Editing a minibinder against a DUF5615 family PIN-like protein

The starting design is an 83-residue minibinder, and its target is a DUF5615 family PIN-like protein from Bacteroidota. Every structure and outcome here comes from computation, with nothing measured in a lab.

Target sequence: MKLLFDQNISFRVISKLDTIFHGSGQVKDLGLQNYSDINIWKYAKENNFSIVTFDSDFFDLANLYGHPPKIIWLRTGNRTTQELAELLISKSEVIIDFISNPTNNELACIEIDI

Starting binder sequence: DRIYYYFRRGGTLIRFFIEYEPRDDGRAEAKAHVFLYDDDDDDYEYYTVPLPTVDRSGSREYSRAIASVQRFIRRILRRRRRQ

Predicted complex (target, then binder):
């Protein structure tokens, strides 16, 4: 499964997650920096991404339109790229279960509050 | 730290998290905290749902806890529709 990281998350996090979240991308790195939030959301849907964000905007879109894409909303405060990667690795079983377990097909958003 | 799950059923947004309380035998008591927000209401309904005692080491128990919460929520929403 692959993650789409919002613009405010360093693309350098992706290489640290390569063994777990293959095929992940980042908004700016994919050339999506001028897209509105709804168009990024549509891109994620069409390309089988789940969105990782610090902001409530994608959470609001999921509440309005459902999923896919699923939203991973991080409430973590300021973190280095390494600390963020370590957090996502430490929560990877929870995140993978949320995205891929068929019993979770109604769940649109997970909020990780640290 | 805390992990919240969200989904929508009709005009209701559901938010929940699962709390684990350690026991002396290395297992944990589990309880879900469930919040229901209707689109036209600033208030919310709040429920606690007791869950089976779990081994804290397994992701499988975690998935079972989520499924139990979803069954509870379906029952509550069905009852609300009838009233």
């Amino acid at each position: 499964m692959k993650l789409l990281f919002d613009q405010n998350i360093s693309f350098r996090v992706i290489s640290k997650l390569d063994t777990i979240f293959h095929g992940s991308g980042q908004v700016k790195d994919l050339g999506l920096q001028n897209y509105s939030d709804i168009n990024i959301w549509k891109y994620a849907k069409e390309n089988n991404f789940s969105i990782v964000t610090f902001d409530s905007d994608f959470f609001d879109l999921a509440n309005l339109y459902g999923h896919p894409p699923k939203i991973i909303w991080l409430r973590t405060g300021n973190r280095t790229t390494q600390e963020l990667a370590e957090l996502l690795i430490s929560k990877s079983e929870v995140i993978i279960d949320f995205i891929s377990n068929p019993t979770n097909n109604e769940l649109a958003c997970i909020e990780i509050d640290i | 730290d805390r992990i919240y799950y969200y989904f929508r059923r009709g005009g209701t947004l559901i938010r929940f998290f699962i709390e684990y309380e350690p026991r002396d035998d290395g297992r944990a008591e589990a309880k879900a905290h469930v919040f229901l927000y209707d689109d036209d209401d600033d208030d919310y309904e709040y429920y606690t749902v007791p869950l089976p005692t779990v081994d804290r080491s397994g992701s499988r128990e975690y998935s079972r806890a989520i499924a139990s919460v979803q069954r509870f929520i379906r029952r509550i929403l069905r009852r609300r529709r009838r009233q």

The binder's first strand runs along the target strand from A108 to D113, paired through backbone hydrogen bonds from binder R2, Y4 and Y6. On one face, binder I3, Y5 and F7 meet a largely hydrophobic patch formed by target V94, F98, L107 and I110. On the other, binder Y6 rests on target F59. The binder's second strand and first helix add contacts around the edges. Each trial edits the current lead, initially this design, and is compared with it.

Trial 1 combines Y5A, F16M and Y62F. Y5 packs against target F98, L107 and I110, F16 against target L107, and Y62 against target V94. Predicted binding is weaker. A5 reaches only L107 and M16 makes no steady contact, while F62 stays on V94. Removing two rings probably leaves the hydrophobic patch underfilled, though the edits cannot be separated.

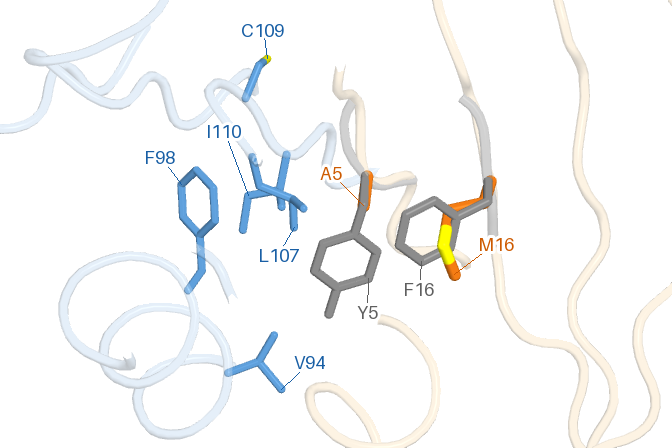
Y5A and F16M near target F98, L107 and I110, with old side chains in gray, new ones in orange and target residues in blue. The close-ups each come from a single predicted structure, whose polar contacts are dashed; the text follows the consensus of the predictions, so the two can differ.

Trial 2 makes I3W, L13N and Y62F. I3 sits on target V94 and I110, L13 on target N63, and Y62 on target V94. The calculation disfavors this set. W3 extends to target I112 and F62 keeps its contact, but N13 lets go of N63. Tryptophan may be too bulky here, or the loss of leucine may outweigh its extra reach.

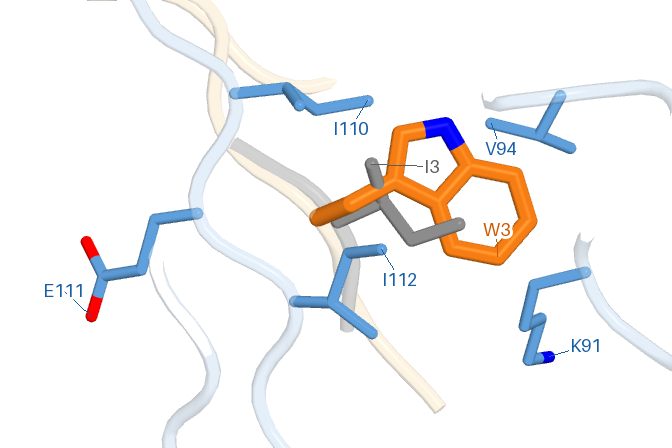
I3W with target V94, I110 and I112.

Trial 3 brings Y6F, F7N and S59L. Y6 packs on target F59, C109 and E111 and hydrogen-bonds to E111. F7 lies against target E106 and L107, and S59 grazes target E93. Predicted affinity falls sharply. F6 loses the side-chain bond to E111, N7 bonds to the E106 backbone, and L59 packs on E93, while binder L13 leaves target N63. The new contacts seem a poor trade for a hydroxyl and an aromatic ring in the paired strand.

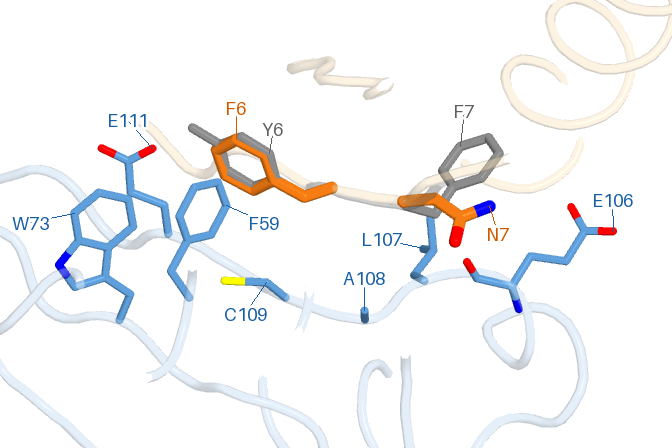
Y6F and F7N with target F59, E106, L107 and E111.

Trial 4 is F7Y, adding a hydroxyl to the ring that lies on target E106 and L107. The design is expected to be a stronger binder and becomes the current lead. Y7 keeps the same partners and forms no new hydrogen bond, while binder Y62 slips off target V94. These contacts do not explain the gain.

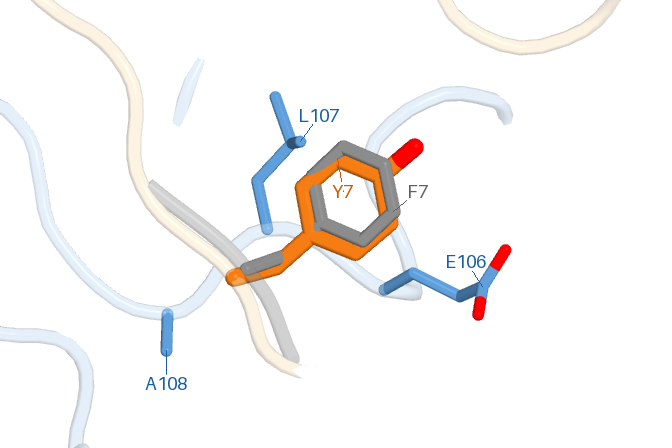
F7Y beside target E106, L107 and A108.

Trial 5 makes D1H, R8L and R74A. D1 forms a salt bridge with target K91 and touches target I114, R8 hydrogen-bonds to the backbone of target N63, and R74 forms a salt bridge with target E106. Predicted affinity is lower. All three polar links disappear, although H1 stays on I114 and L8 packs against target A62, N63 and A108. The added packing apparently cannot make up for them.

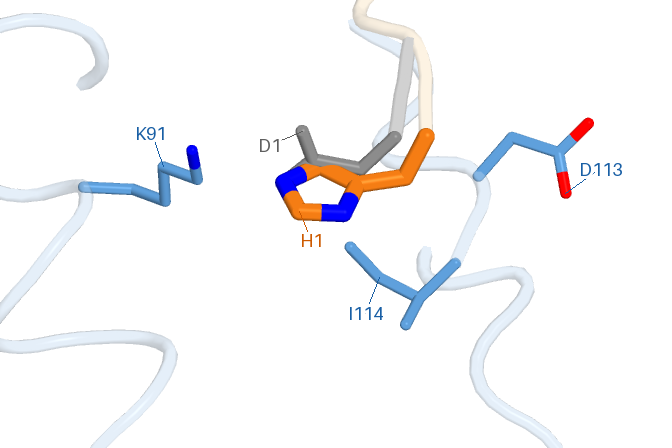
D1H near target K91, D113 and I114.

Trial 6 is Q70L, in the binder's helix. Q70 hydrogen-bonds to the backbone of target T103 and packs on target L107. Predicted binding holds level, and the edit is not kept. L70 only brushes target T103, E106 and L107, suggesting that the glutamine's bond to this loop contributes little.

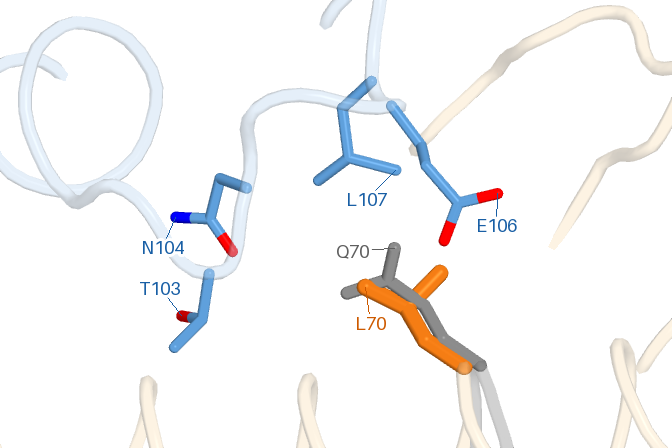
Q70L beside target T103, E106 and L107.

Trial 7 is R2Y, at a residue that pairs with target D113 through its backbone. The calculation shows no clear preference, so the current lead stands. Y2 keeps the pairing, as expected of a bond that needs no particular side chain. Binder D1 loses its salt bridge to target K91, and binder Q70 gains a bond to target N104.

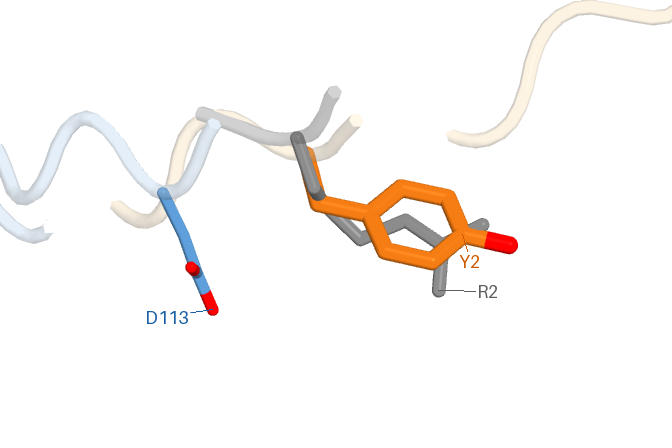
R2Y opposite target D113.

Trial 8 takes Y6F alone, removing the hydroxyl from the ring that packs on target F59, C109 and E111. Predicted affinity falls. F6 retains that packing and the backbone bonds to target A108 and C109, but loses the side-chain hydrogen bond to E111. Donating to that carboxylate is therefore the likely value of tyrosine here, and its loss may account for part of trial 3.

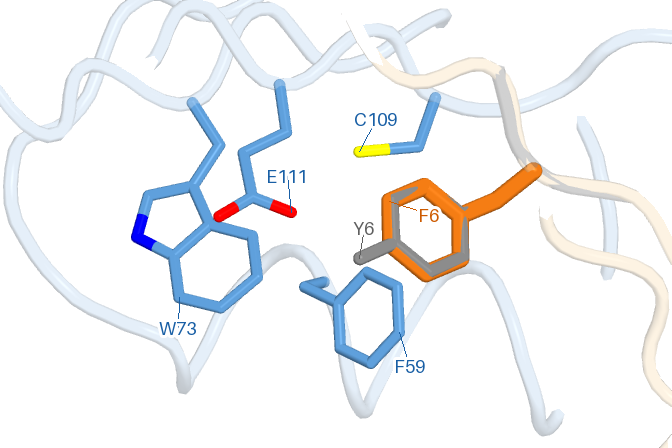
Y6F among target F59, W73, C109 and E111.

Trial 9, D1K, reverses the charge of the residue that bridges to target K91 and touches target I114. Predicted affinity is about the same, and D1 stays. K1 keeps the I114 contact without the bridge. An ion pair at a chain end, where water can compete for both charges, may be worth little.

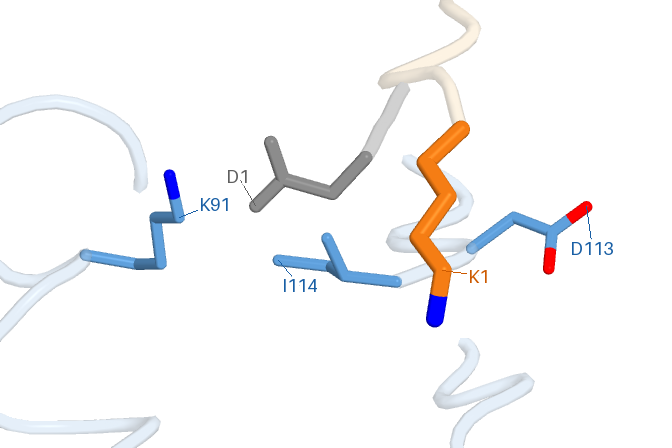
D1K near target K91 and I114.

Trial 10, D1G, removes that same side chain from target K91 and I114 altogether. Predicted binding is essentially unchanged, and the edit is set aside. G1 merely skims target D113 and I114. With both lysine and glycine tolerated, the arginine edits become the likelier cause of the decline in trial 5.

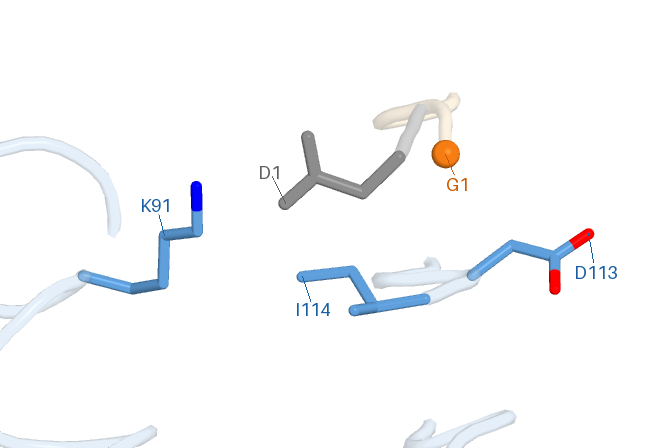
D1G near target K91, D113 and I114.

Trial 11 is F16A, in the second strand, where the ring only just reaches target L107 in the current lead. The variant is expected to be a much weaker binder. A16 has no steady target contact, while binder S59 and I66 settle onto target V94 and L107, respectively. So light a lost contact hardly explains the drop. F16 may instead brace the binder's sheet against its helix, which would also fit the result with methionine in trial 1.

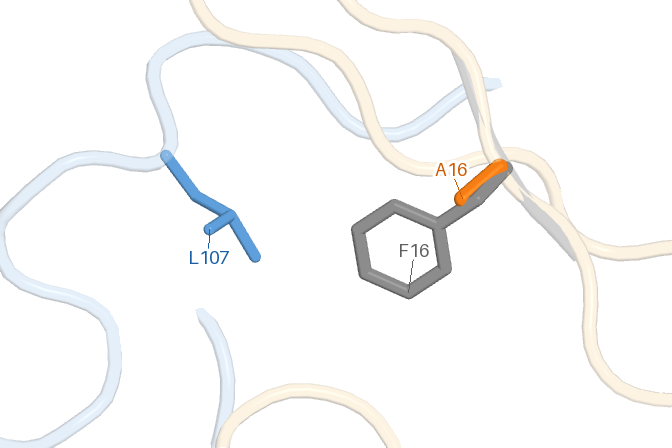
F16A with target L107.

Trial 12 combines Y5F, L13H and S63D. Y5 packs on target F98, L107 and I110, L13 touches target N63, and S63 hydrogen-bonds to target D97. Predicted affinity is far lower. F5 trades F98 for target V94, and H13 remains on N63. D63 bonds to target N101 but puts a negative charge close to D97. That repulsion is a plausible cause, though the shifted ring could also contribute.

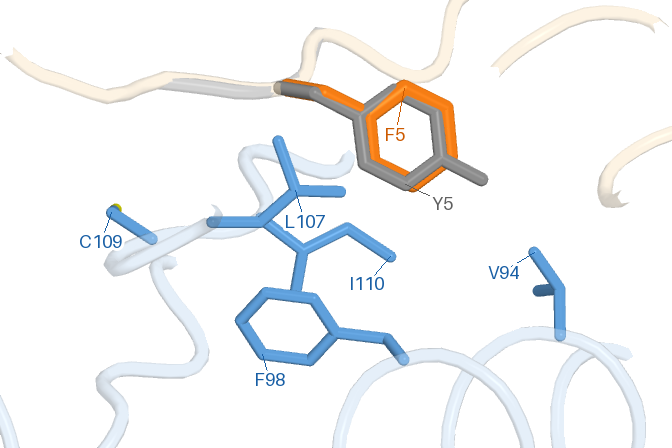
Y5F among target V94, F98, L107 and I110.

Trial 13 is Y4F. Y4 packs on target E111 and pairs with its backbone. The calculation rates the two designs about equally, and Y4 is retained. F4 preserves both interactions. Unlike the hydroxyl of Y6, this one has no hydrogen bond to the target to lose, which probably makes it dispensable.

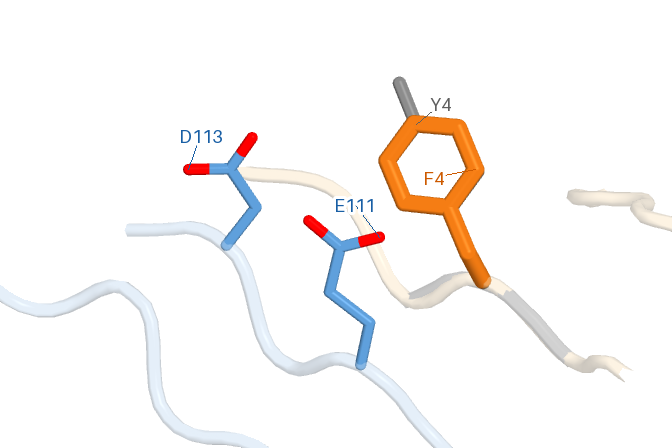
Y4F beside target E111 and D113.

Trial 14 makes D1L, R15I and F16H. D1 contacts target K91 and I114, while R15 and F16 lightly touch target E111 and L107, respectively. Predicted binding is much weaker. L1 packs on K91 and I114 without a salt bridge, I15 has no steady contact, and H16 still grazes L107. Given trial 11, a polar ring replacing F16 is a reasonable suspect, but losing the positive charge near E111 may matter too.

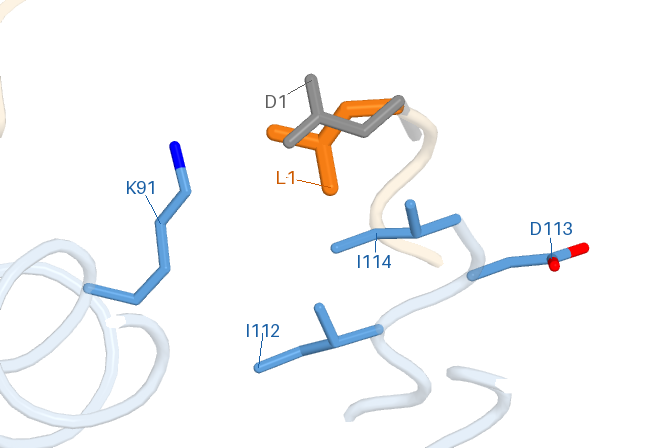
D1L near target K91, I112 and I114.

Trial 15 brings I3M, Y7F and S59V. I3 packs on target V94 and I110, Y7 lies on target E106 and L107, and S59 barely reaches target E93. Predicted affinity rises, and this becomes the current lead. M3 adds target I112, V59 packs on E93, and the restored F7 keeps the same partners. Binder R9, Y62 and Q70 also gain contacts with target E106, V94 and N104, respectively. Flexible methionine may reach I112 more comfortably than tryptophan did in trial 2, but no edit here is isolated. Since Y7F undoes an earlier gain, the benefit more likely comes from one or both of the others.

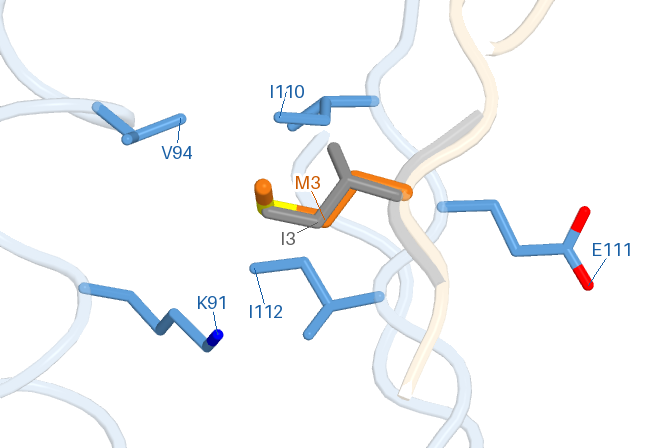
I3M with target V94, I110 and I112.

Trial 16 combines F35W, I66V and Q70L. F35 has no steady target contact, and I66 skims target N104 and L107. Q70 bonds to target N104 and the T103 backbone and packs on L107. Predicted affinity barely moves, so the edits are not kept. W35 stays clear of the target, V66 touches as lightly as isoleucine did, and L70 gives up both hydrogen bonds. As in trial 6, those bonds appear optional.

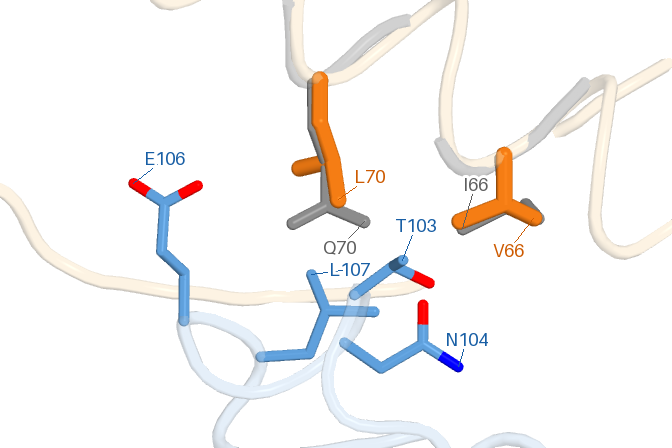
Q70L and I66V beside target T103, N104, E106 and L107.

The best design overall comes from trial 15. It differs from the start only by I3M and S59V, since position 7 has returned to phenylalanine. Its interface is modelled with confidence, and its predicted binding is far stronger than the starting design's.

Final binder sequence: DRMYYYFRRGGTLIRFFIEYEPRDDGRAEAKAHVFLYDDDDDDYEYYTVPLPTVDRSGVREYSRAIASVQRFIRRILRRRRRQ

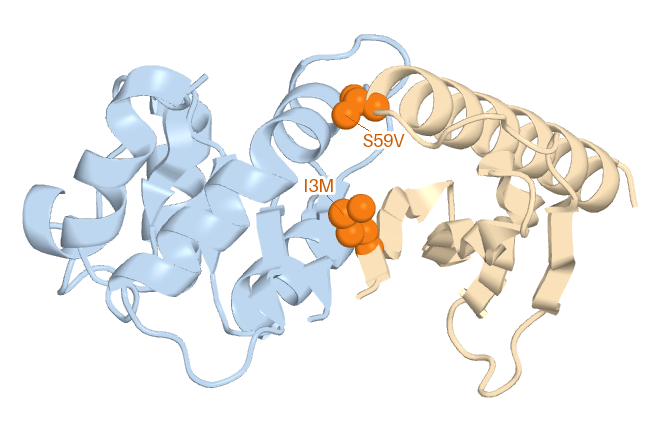
The final complex, with the target in pale blue, the binder in pale orange and side chains that differ from the start as orange spheres.

The predictions favor a binder that pairs a strand with target A108 to D113 and covers the hydrophobic patch beside it. The clearest preferences are tyrosine at binder position 6, resting on target F59 and bonding to target E111, and phenylalanine at 16, probably as structural support. Position 7 suits either phenylalanine or tyrosine over target E106 and L107. On evidence from combined edits, the calculation also favors methionine at 3 against target V94, I110 and I112, tyrosine at 5 against target F98, L107 and I110, and valine at 59 against target E93.

Binder positions 1, 2 and 70 tolerate the replacements tried singly, and position 4 can do without its hydroxyl. The changes to avoid are removing the Y6 hydroxyl and shrinking F16. Less certainly, the predictions also argue against losing the rings at 5 or 7, removing R8 and R74 together, and replacing S63 with a negative charge next to target D97.